Student: Which surface of the target does this nanobody cover?

Tutor: The target is an archaeal ZPR1-type zinc finger domain protein. The nanobody lies across a sheet of mixed greasy and polar side chains and reaches the loops around it. All structures and binding effects here are computed, and none is measured.

Student: Here are the sequences, each numbered sequentially rather than by an antibody scheme.

Target: MDEQDINIPCPICQQEGKLRMVAHVDEIPYFGEHTQVTVMCHACGWRQTDFIPAEGRKAGAWSLRIDDVKKLRSRVVRSSSCTVRIPELELEVMPGTNSTGYVSNIEGVLNRFIDIINMVRRDVVRDLSSPDAEQEELMQSLQTLDGLLHSIENAGNSTEFTVDFLDPNGHSMILDEDADERELTAEELEELPIGPDPAVFSSDDVAN

Starting nanobody: EVQLVESGGGLVQAGGSLRLSCVASGIGANIYFAAWYRQPPGNERDWVATIISGKIGYADSVKGRFTVSRDNAKNTLYLQMNSLEPEDTATYYCWDIVNDIWGQGTLVTVSS

Predicted starting complex, target first:
Amino acid sequence: MDEQDINIPCPICQQEGKLRMVAHVDEIPYFGEHTQVTVMCHACGWRQTDFIPAEGRKAGAWSLRIDDVKKLRSRVVRSSSCTVRIPELELEVMPGTNSTGYVSNIEGVLNRFIDIINMVRRDVVRDLSSPDAEQEELMQSLQTLDGLLHSIENAGNSTEFTVDFLDPNGHSMILDEDADERELTAEELEELPIGPDPAVFSSDDVAN
Amino acid sequence: EVQLVESGGGLVQAGGSLRLSCVASGIGANIYFAAWYRQPPGNERDWVATIISGKIGYADSVKGRFTVSRDNAKNTLYLQMNSLEPEDTATYYCWDIVNDIWGQGTLVTVSS
Repeated sequence: MDEQDINIPCPICQQEGKLRMVAHVDEIPYFGEHTQVTVMCHACGWRQTDFIPAEGRKAGAWSLRIDDVKKLRSRVVRSSSCTVRIPELELEVMPGTNSTGYVSNIEGVLNRFIDIINMVRRDVVRDLSSPDAEQEELMQSLQTLDGLLHSIENAGNSTEFTVDFLDPNGHSMILDEDADERELTAEELEELPIGPDPAVFSSDDVAN
Repeated sequence: EVQLVESGGGLVQAGGSLRLSCVASGIGANIYFAAWYRQPPGNERDWVATIISGKIGYADSVKGRFTVSRDNAKNTLYLQMNSLEPEDTATYYCWDIVNDIWGQGTLVTVSS
């Protein structure tokens, strides 16, 4: 019920008077009370959801080794500021224009990696049909992508790896007895995409 | 009891710098969906900068001179203002967008 118009320019398209915010307080089982906030731009279609815990948290990281198929059911909250990594596979999903918060489990996190890898794989397959294609490089890419899919699809069974949540706002969590929580280091905070920077929006940058 | 308290305003010569702070306190106070506004004397409030979940935007008039930053542990939002101009003279406010709460403001005066 808590919808309101926000009279600031959209961070993506810079148009004024197009942002709407929906906020409500809800309890996320096992994670406690959160304010769920969704911001939407009616001009460019940008939409972002985030989960803000009732109490402030320090910048933090969560890590869970996926060494058993039971770990796929472990619950997670991923905020829109969270970078997700699988270091053994050299995979990373950083917050960006399309990044949004969600409540899920480890399997859902892995399925998002699978979806991204399949999108890239389809582009590689399409490029292979081009007469100008770098055939050897594209075939190596395809083999690499298939290896990544195999590793993720067999997580906790024949393969194992680590899932890291790195959240400069500290709004993300992994609920599992074996999950490790720690504070982010100053170096990590400098490397992560969240935090202050002199981001400049211009209508010329968007309109072109 | 959500409260925002701005500080760091004052009198500064043109070309100078100031750092404004906005400390959020109270249950549910947040600096994650927040904005800086300013009200020049005799004028309406103007948007200065916004931070929404890590997306930062600036008004064209302050771009390249002002920087928003945040200290999550202190629940504090900052506005670093460099290369100040007399047109930057205003009362500066921070706004908790989610709770619709404004601070009391801090006055910045930039002299020629």

The nanobody is our first template, the best design so far. What do S53T, K55V and G57L in its CDR2 do?

Tutor: The modelled interaction gets weaker, so the template stays. In it, Ser53 rests on the target's Gln48, Lys55 lies against target Pro11 and Ile12, and Gly57 only grazes the target. The variant has no reliable pose, so contacts cannot tell us which edit hurts.

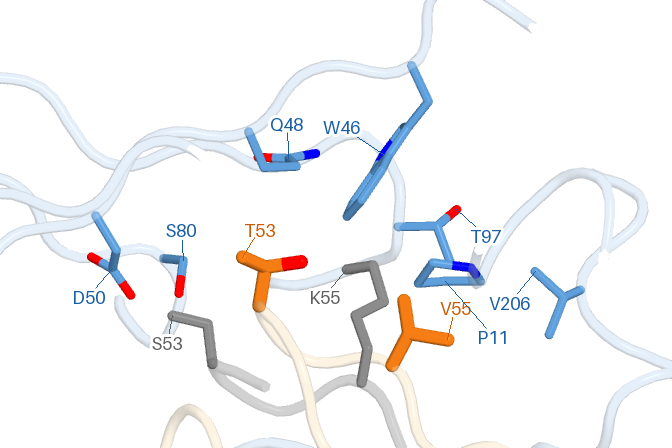
K55V and S53T near target Pro11, Trp46, Gln48 and Asp50, with old side chains gray, new ones orange and target residues blue. Throughout, dashed lines are the polar contacts of just the one model drawn; some don't hold up in repeat predictions, and the text doesn't count them.

Student: What about F33Y, in CDR1?

Tutor: Predicted binding improves greatly, and this becomes the template. Phe33 sits on the target's Val37, Val39 and Asp50. Tyrosine keeps those contacts, reaches target Ile52, and hydrogen-bonds to Gln48 and Asp50. It probably suits this mixed patch because the ring covers the valines while the hydroxyl satisfies their polar neighbours.

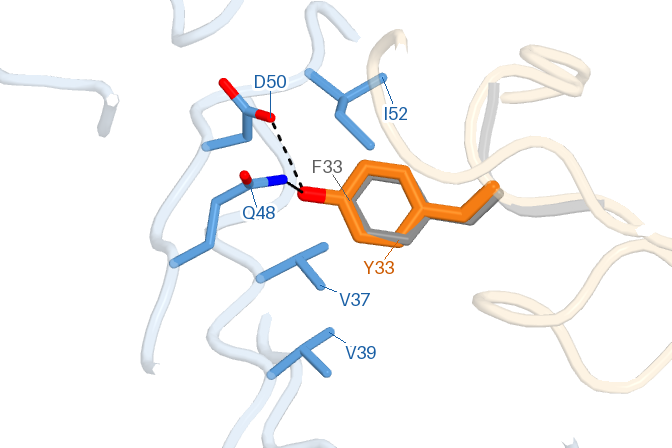
F33Y with target Val37, Val39, Gln48, Asp50 and Ile52.

Student: And Y32F, I52L and D100Q together?

Tutor: That variant is a better predicted binder, and all three edits carry forward. The binder's Ile52 touches only target Ile8, whereas leucine also reaches Pro11 and Trp46, and its backbone bonds to Gln48. Phe32 stays on target Asn169 and His171 but leaves target Ile52. In CDR3, Gln100 meets target Gln4, where aspartate has no lasting partner. Fuller hydrophobic packing by Leu52 may help, but no edit is isolated.

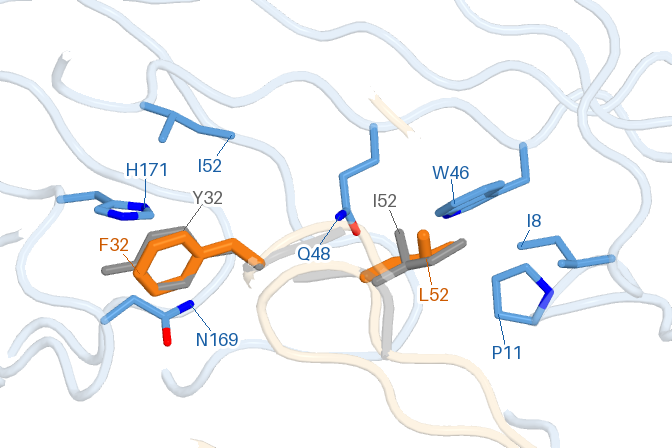
I52L and Y32F with target Ile8, Pro11, Trp46, Asn169 and His171.

Student: How does the template take T50S, S53I, K55E and I97F?

Tutor: They are predicted to destabilize the complex severely, and are dropped. Ser50 nearly loses the hold threonine has on target Ile8. Ile53 trades serine's hydrogen bonds to target Ser80 and Asn169 for packing on the sheet, and Glu55 lacks lysine's bonds to target Gln48 and Thr97. Phe97 keeps isoleucine's partners. The pose also shifts, costing the binder's Tyr33 both valines and its Gln48 bond, which may explain much of the loss.

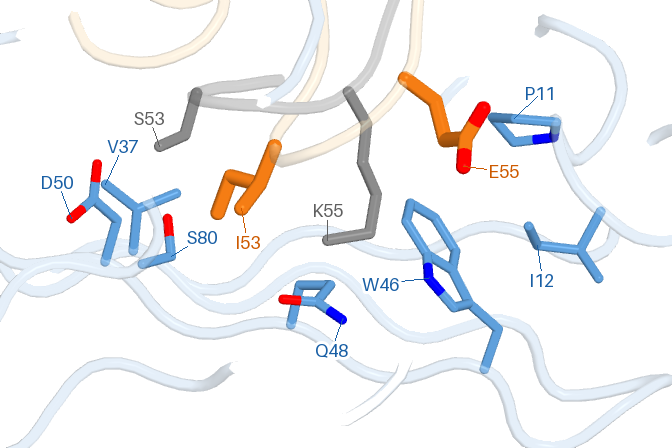
K55E and S53I with target Pro11, Trp46, Gln48, Asp50 and Ser80.

Student: What happens with Y33E, L52N, S53T and G54D?

Tutor: By the model, this variant is far less likely to bind, so we keep the template. The nanobody settles in a different pose: Glu33 and Asp54 form salt bridges with target Arg112, Asn52 hardly touches anything, and Thr53 lies on target Thr49 and Tyr102. Replacing a ring and a leucine with polar groups plausibly removes the fit to the original hydrophobic patches.

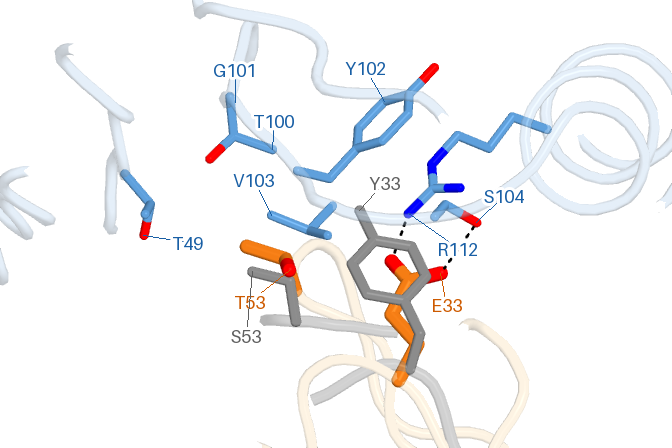
Y33E and S53T near target Thr49, Tyr102, Ser104 and Arg112, with the old binder laid onto the new pose.

Student: And I31F, S53G, K55V and G57S?

Tutor: The modelled interaction gets stronger, making this the new template. Gly53 gives up serine's hydrogen bonds, and Val55 gives up lysine's while lying against target Pro11, Gly96 and Thr97. The binder's Phe32 now also reaches target Asp50, Ile52 and Ser81, perhaps because glycine leaves room. Ser57 just brushes target Pro11, and position 31 makes no stable contact either way. K55V also appears in the weaker first variant, so it cannot simply take the credit.

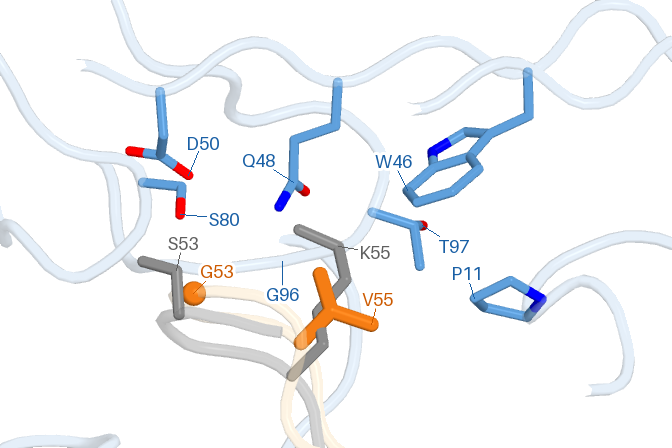
K55V and S53G with target Pro11, Asp50, Ser80, Gly96 and Thr97.

Student: What do I56L, V98D and Q100F give?

Tutor: A poorer predicted binder, which we set aside. Leu56 keeps the contact with target Ile194, and Phe100 the one with target Gln4. The clearest change is at 98, where valine leans on target Val37 but aspartate only skims Met21 and Ile52. A charge facing that greasy patch is the likely cost.

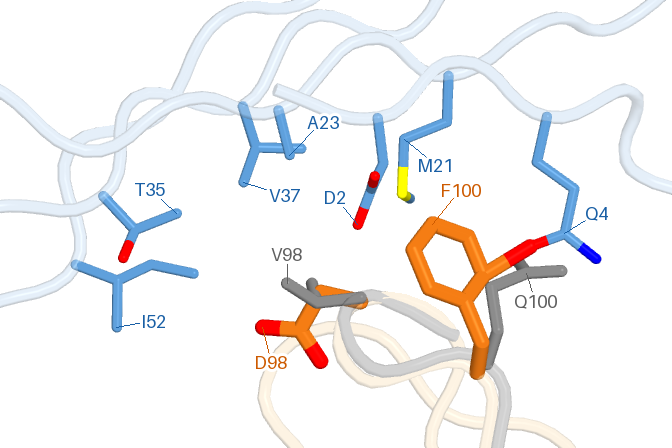
V98D and Q100F with target Gln4, Met21, Val37 and Ile52.

Student: What about G53D alone?

Tutor: Predicted binding is reduced, and glycine stays. Aspartate gains hydrogen bonds to target Ser81 and Asn169, but brings its negative charge close to target Asp50. The binder's Phe32 also loses Asp50 and Ser81. Repulsion and crowding seem to outweigh the new bonds.

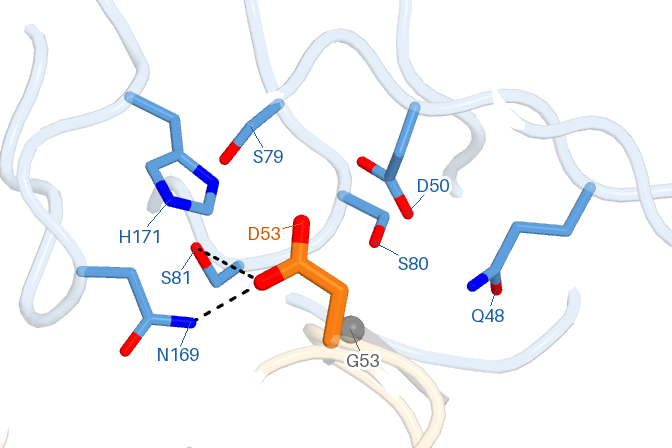
G53D with target Asp50, Ser80, Ser81 and Asn169.

Student: Now take L52Y, G54N, I56Y and W95L.

Tutor: The modelled interaction becomes much weaker, so none is kept. Tyr52 retains target Trp46 and adds Pro11 and Val39, but leaves Ile8. Asn54 and Tyr56 gain contacts on the target's loops. In CDR3, Leu95 loses tryptophan's contact with target Ile6, and as the pose shifts, the binder's Ile97 loses it too. Loosening the grip on Ile6 and Ile8 may matter more than the gains.

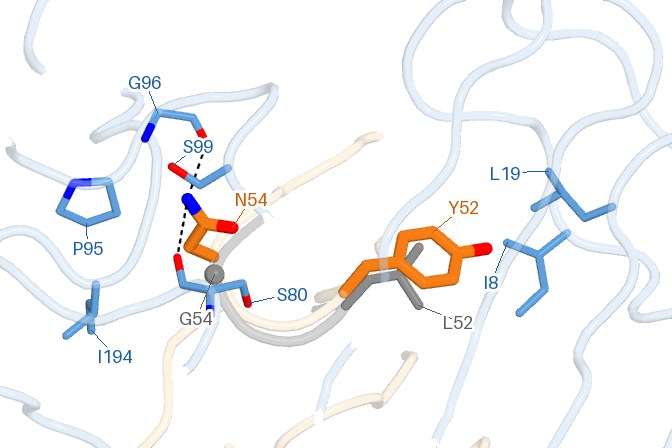
L52Y and G54N with target Ile8, Ser80, Pro95 and Gly96.

Student: And the single edit F32L?

Tutor: It is predicted to destabilize the complex, so phenylalanine remains. Leucine still touches target Asp50, Ile52, Asn169 and His171, but falls short of Ser81. A broad, flat ring probably fills this space better.

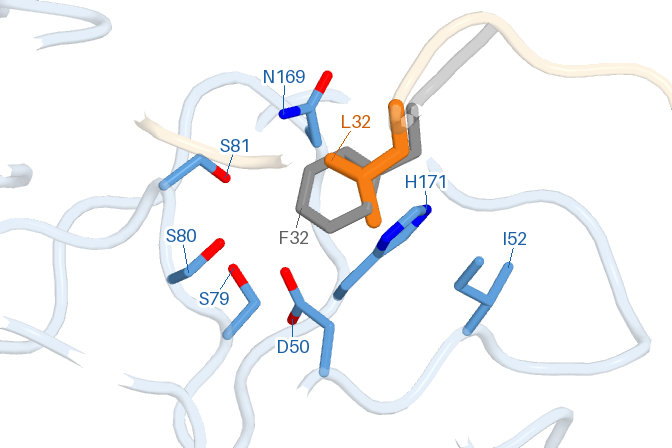
F32L with target Asp50, Ile52, Ser81, Asn169 and His171.

Student: What comes of F32Y, Y33F and V55I?

Tutor: The model finds this variant less likely to bind, and the template stands. Tyr32 adds hydrogen bonds to target Asp50, Ser79, Ser80 and Ser81, and Ile55 adds contact with target Trp46. Phe33 keeps its packing but cannot bond to target Gln48 and Asp50. Since F33Y helps on its own, undoing it is the likeliest cause, and a hydroxyl next door apparently cannot make up for it.

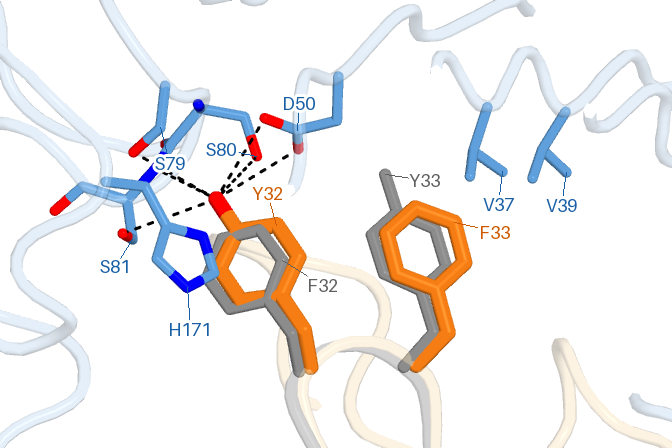
F32Y and Y33F with target Val37, Val39, Asp50, Ser80 and Ser81.

Student: How about G54K, W95H and V98Y?

Tutor: Predicted binding drops sharply, and we discard them. In the template, Gly54 bonds through its backbone to target Ser80, Trp95 covers target Ile6, and Val98 meets target Val37. The variant has no trustworthy pose, so its contacts offer no explanation.

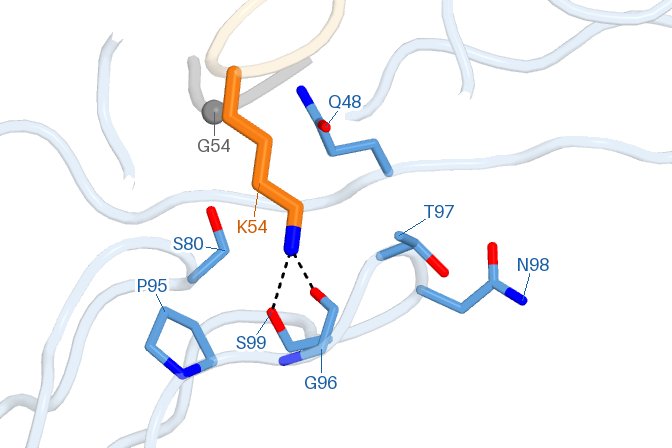
G54K near target Ser80, Pro95, Gly96 and Thr97.

Student: What does Y33K do by itself?

Tutor: It makes a far poorer predicted binder, so tyrosine stays. Lysine still touches target Val37 and Val39, bonds to Gln48, and even forms a salt bridge with Asp50. The contacts alone hardly explain so large a loss, though the binder's Phe32 does slip off target Ser81. A flexible chain may cover the valines less well than a ring, and burying a charge is costly.

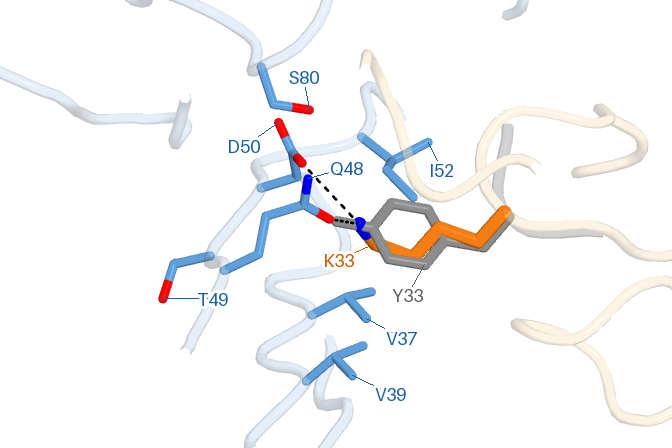
Y33K with target Val37, Val39, Gln48 and Asp50.

Student: And V55L?

Tutor: Predicted binding is essentially unchanged, and the template keeps valine. Leucine holds on to target Pro11 and exchanges Gly96 and Thr97 for Trp46. The two ways of packing seem about equally good.

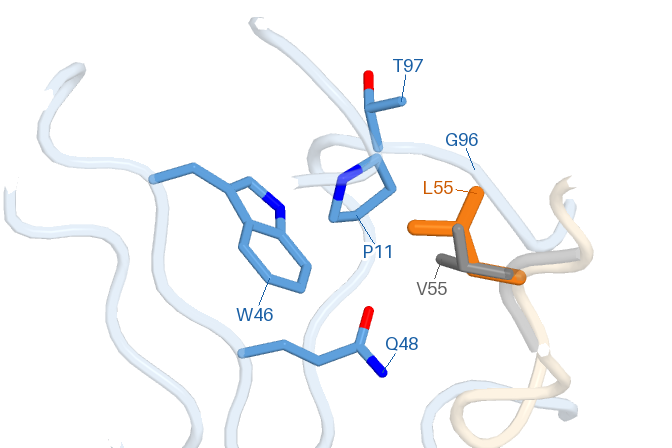
V55L with target Pro11, Trp46, Gly96 and Thr97.

Student: What about L52R?

Tutor: The modelled interaction is far weaker, and leucine is retained. No dependable pose emerges for arginine. Leucine nestles against target Ile8 and Trp46, so I infer that a long, charged side chain fits that hydrophobic spot poorly.

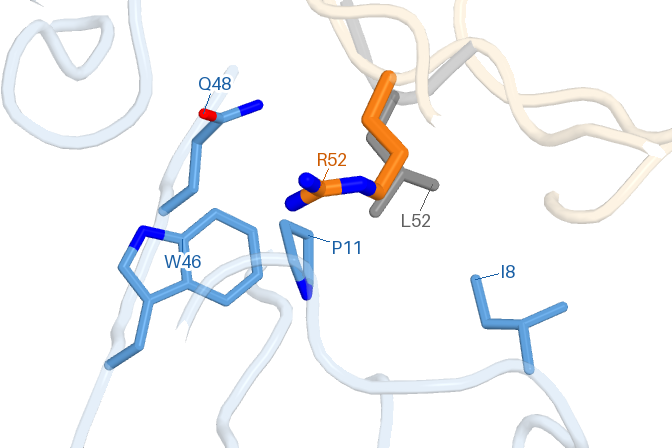
L52R near target Ile8, Pro11, Trp46 and Gln48, with the variant laid onto the template's pose.

Student: And F32Y, Y33F, L52I and V55S?

Tutor: This one is much less likely to bind, by the model, and is not adopted. It returns the binder's positions 32, 33 and 52 to their starting residues and puts a small polar group where Val55 meets target Pro11. The pose is too uncertain to read, although losing the Tyr33 hydroxyl plausibly contributes.

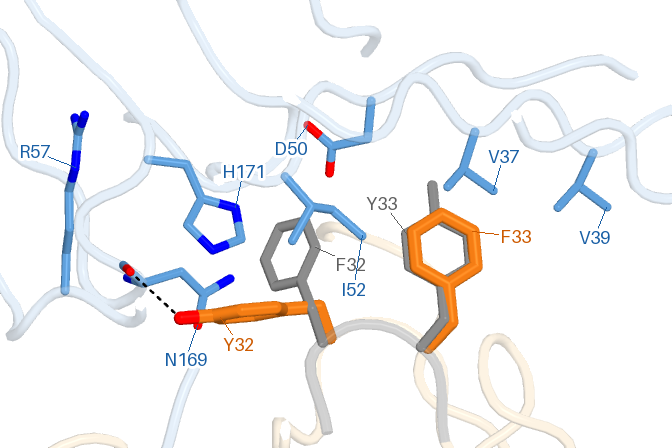
F32Y and Y33F near target Val37, Val39, Asp50, Asn169 and His171.

Student: Which design comes out best overall?

Tutor: The one carrying I31F, Y32F, F33Y, I52L, S53G, K55V, G57S and D100Q. It is a far better predicted binder than the start, with a confidently modelled interface.

Final nanobody: EVQLVESGGGLVQAGGSLRLSCVASGIGANFFYAAWYRQPPGNERDWVATILGGVISYADSVKGRFTVSRDNAKNTLYLQMNSLEPEDTATYYCWDIVNQIWGQGTLVTVSS

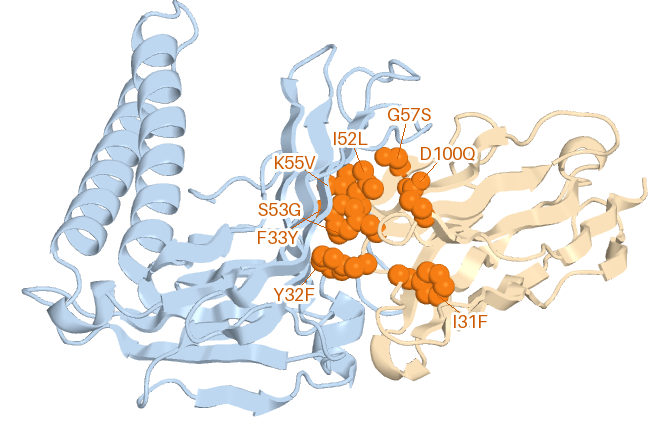
The whole final complex, with the target pale blue, the binder pale orange and side chains that differ from the start as orange spheres.

Student: So what does this target want from a binder?

Tutor: The predictions most clearly favor tyrosine at binder position 33, with its ring on target Val37 and Val39 and its hydroxyl bonded to Gln48 and Asp50. They favor phenylalanine over leucine at 32, leucine at 52 against target Ile8 and Trp46, and glycine over aspartate at 53. At 55, either valine or leucine serves against target Pro11.

With less direct evidence, they favor keeping the binder's Gly54 beside target Ser80, and the hydrophobic cover that its Trp47, Thr50, Trp95, Ile97 and Val98 give to target Ile6, Ile8, Met21 and Val37. They disfavor charged side chains at 33, 52 and probably 98, and an acid at 53 next to target Asp50. In these models, a new hydrogen bond or salt bridge does not make up for lost packing at the core.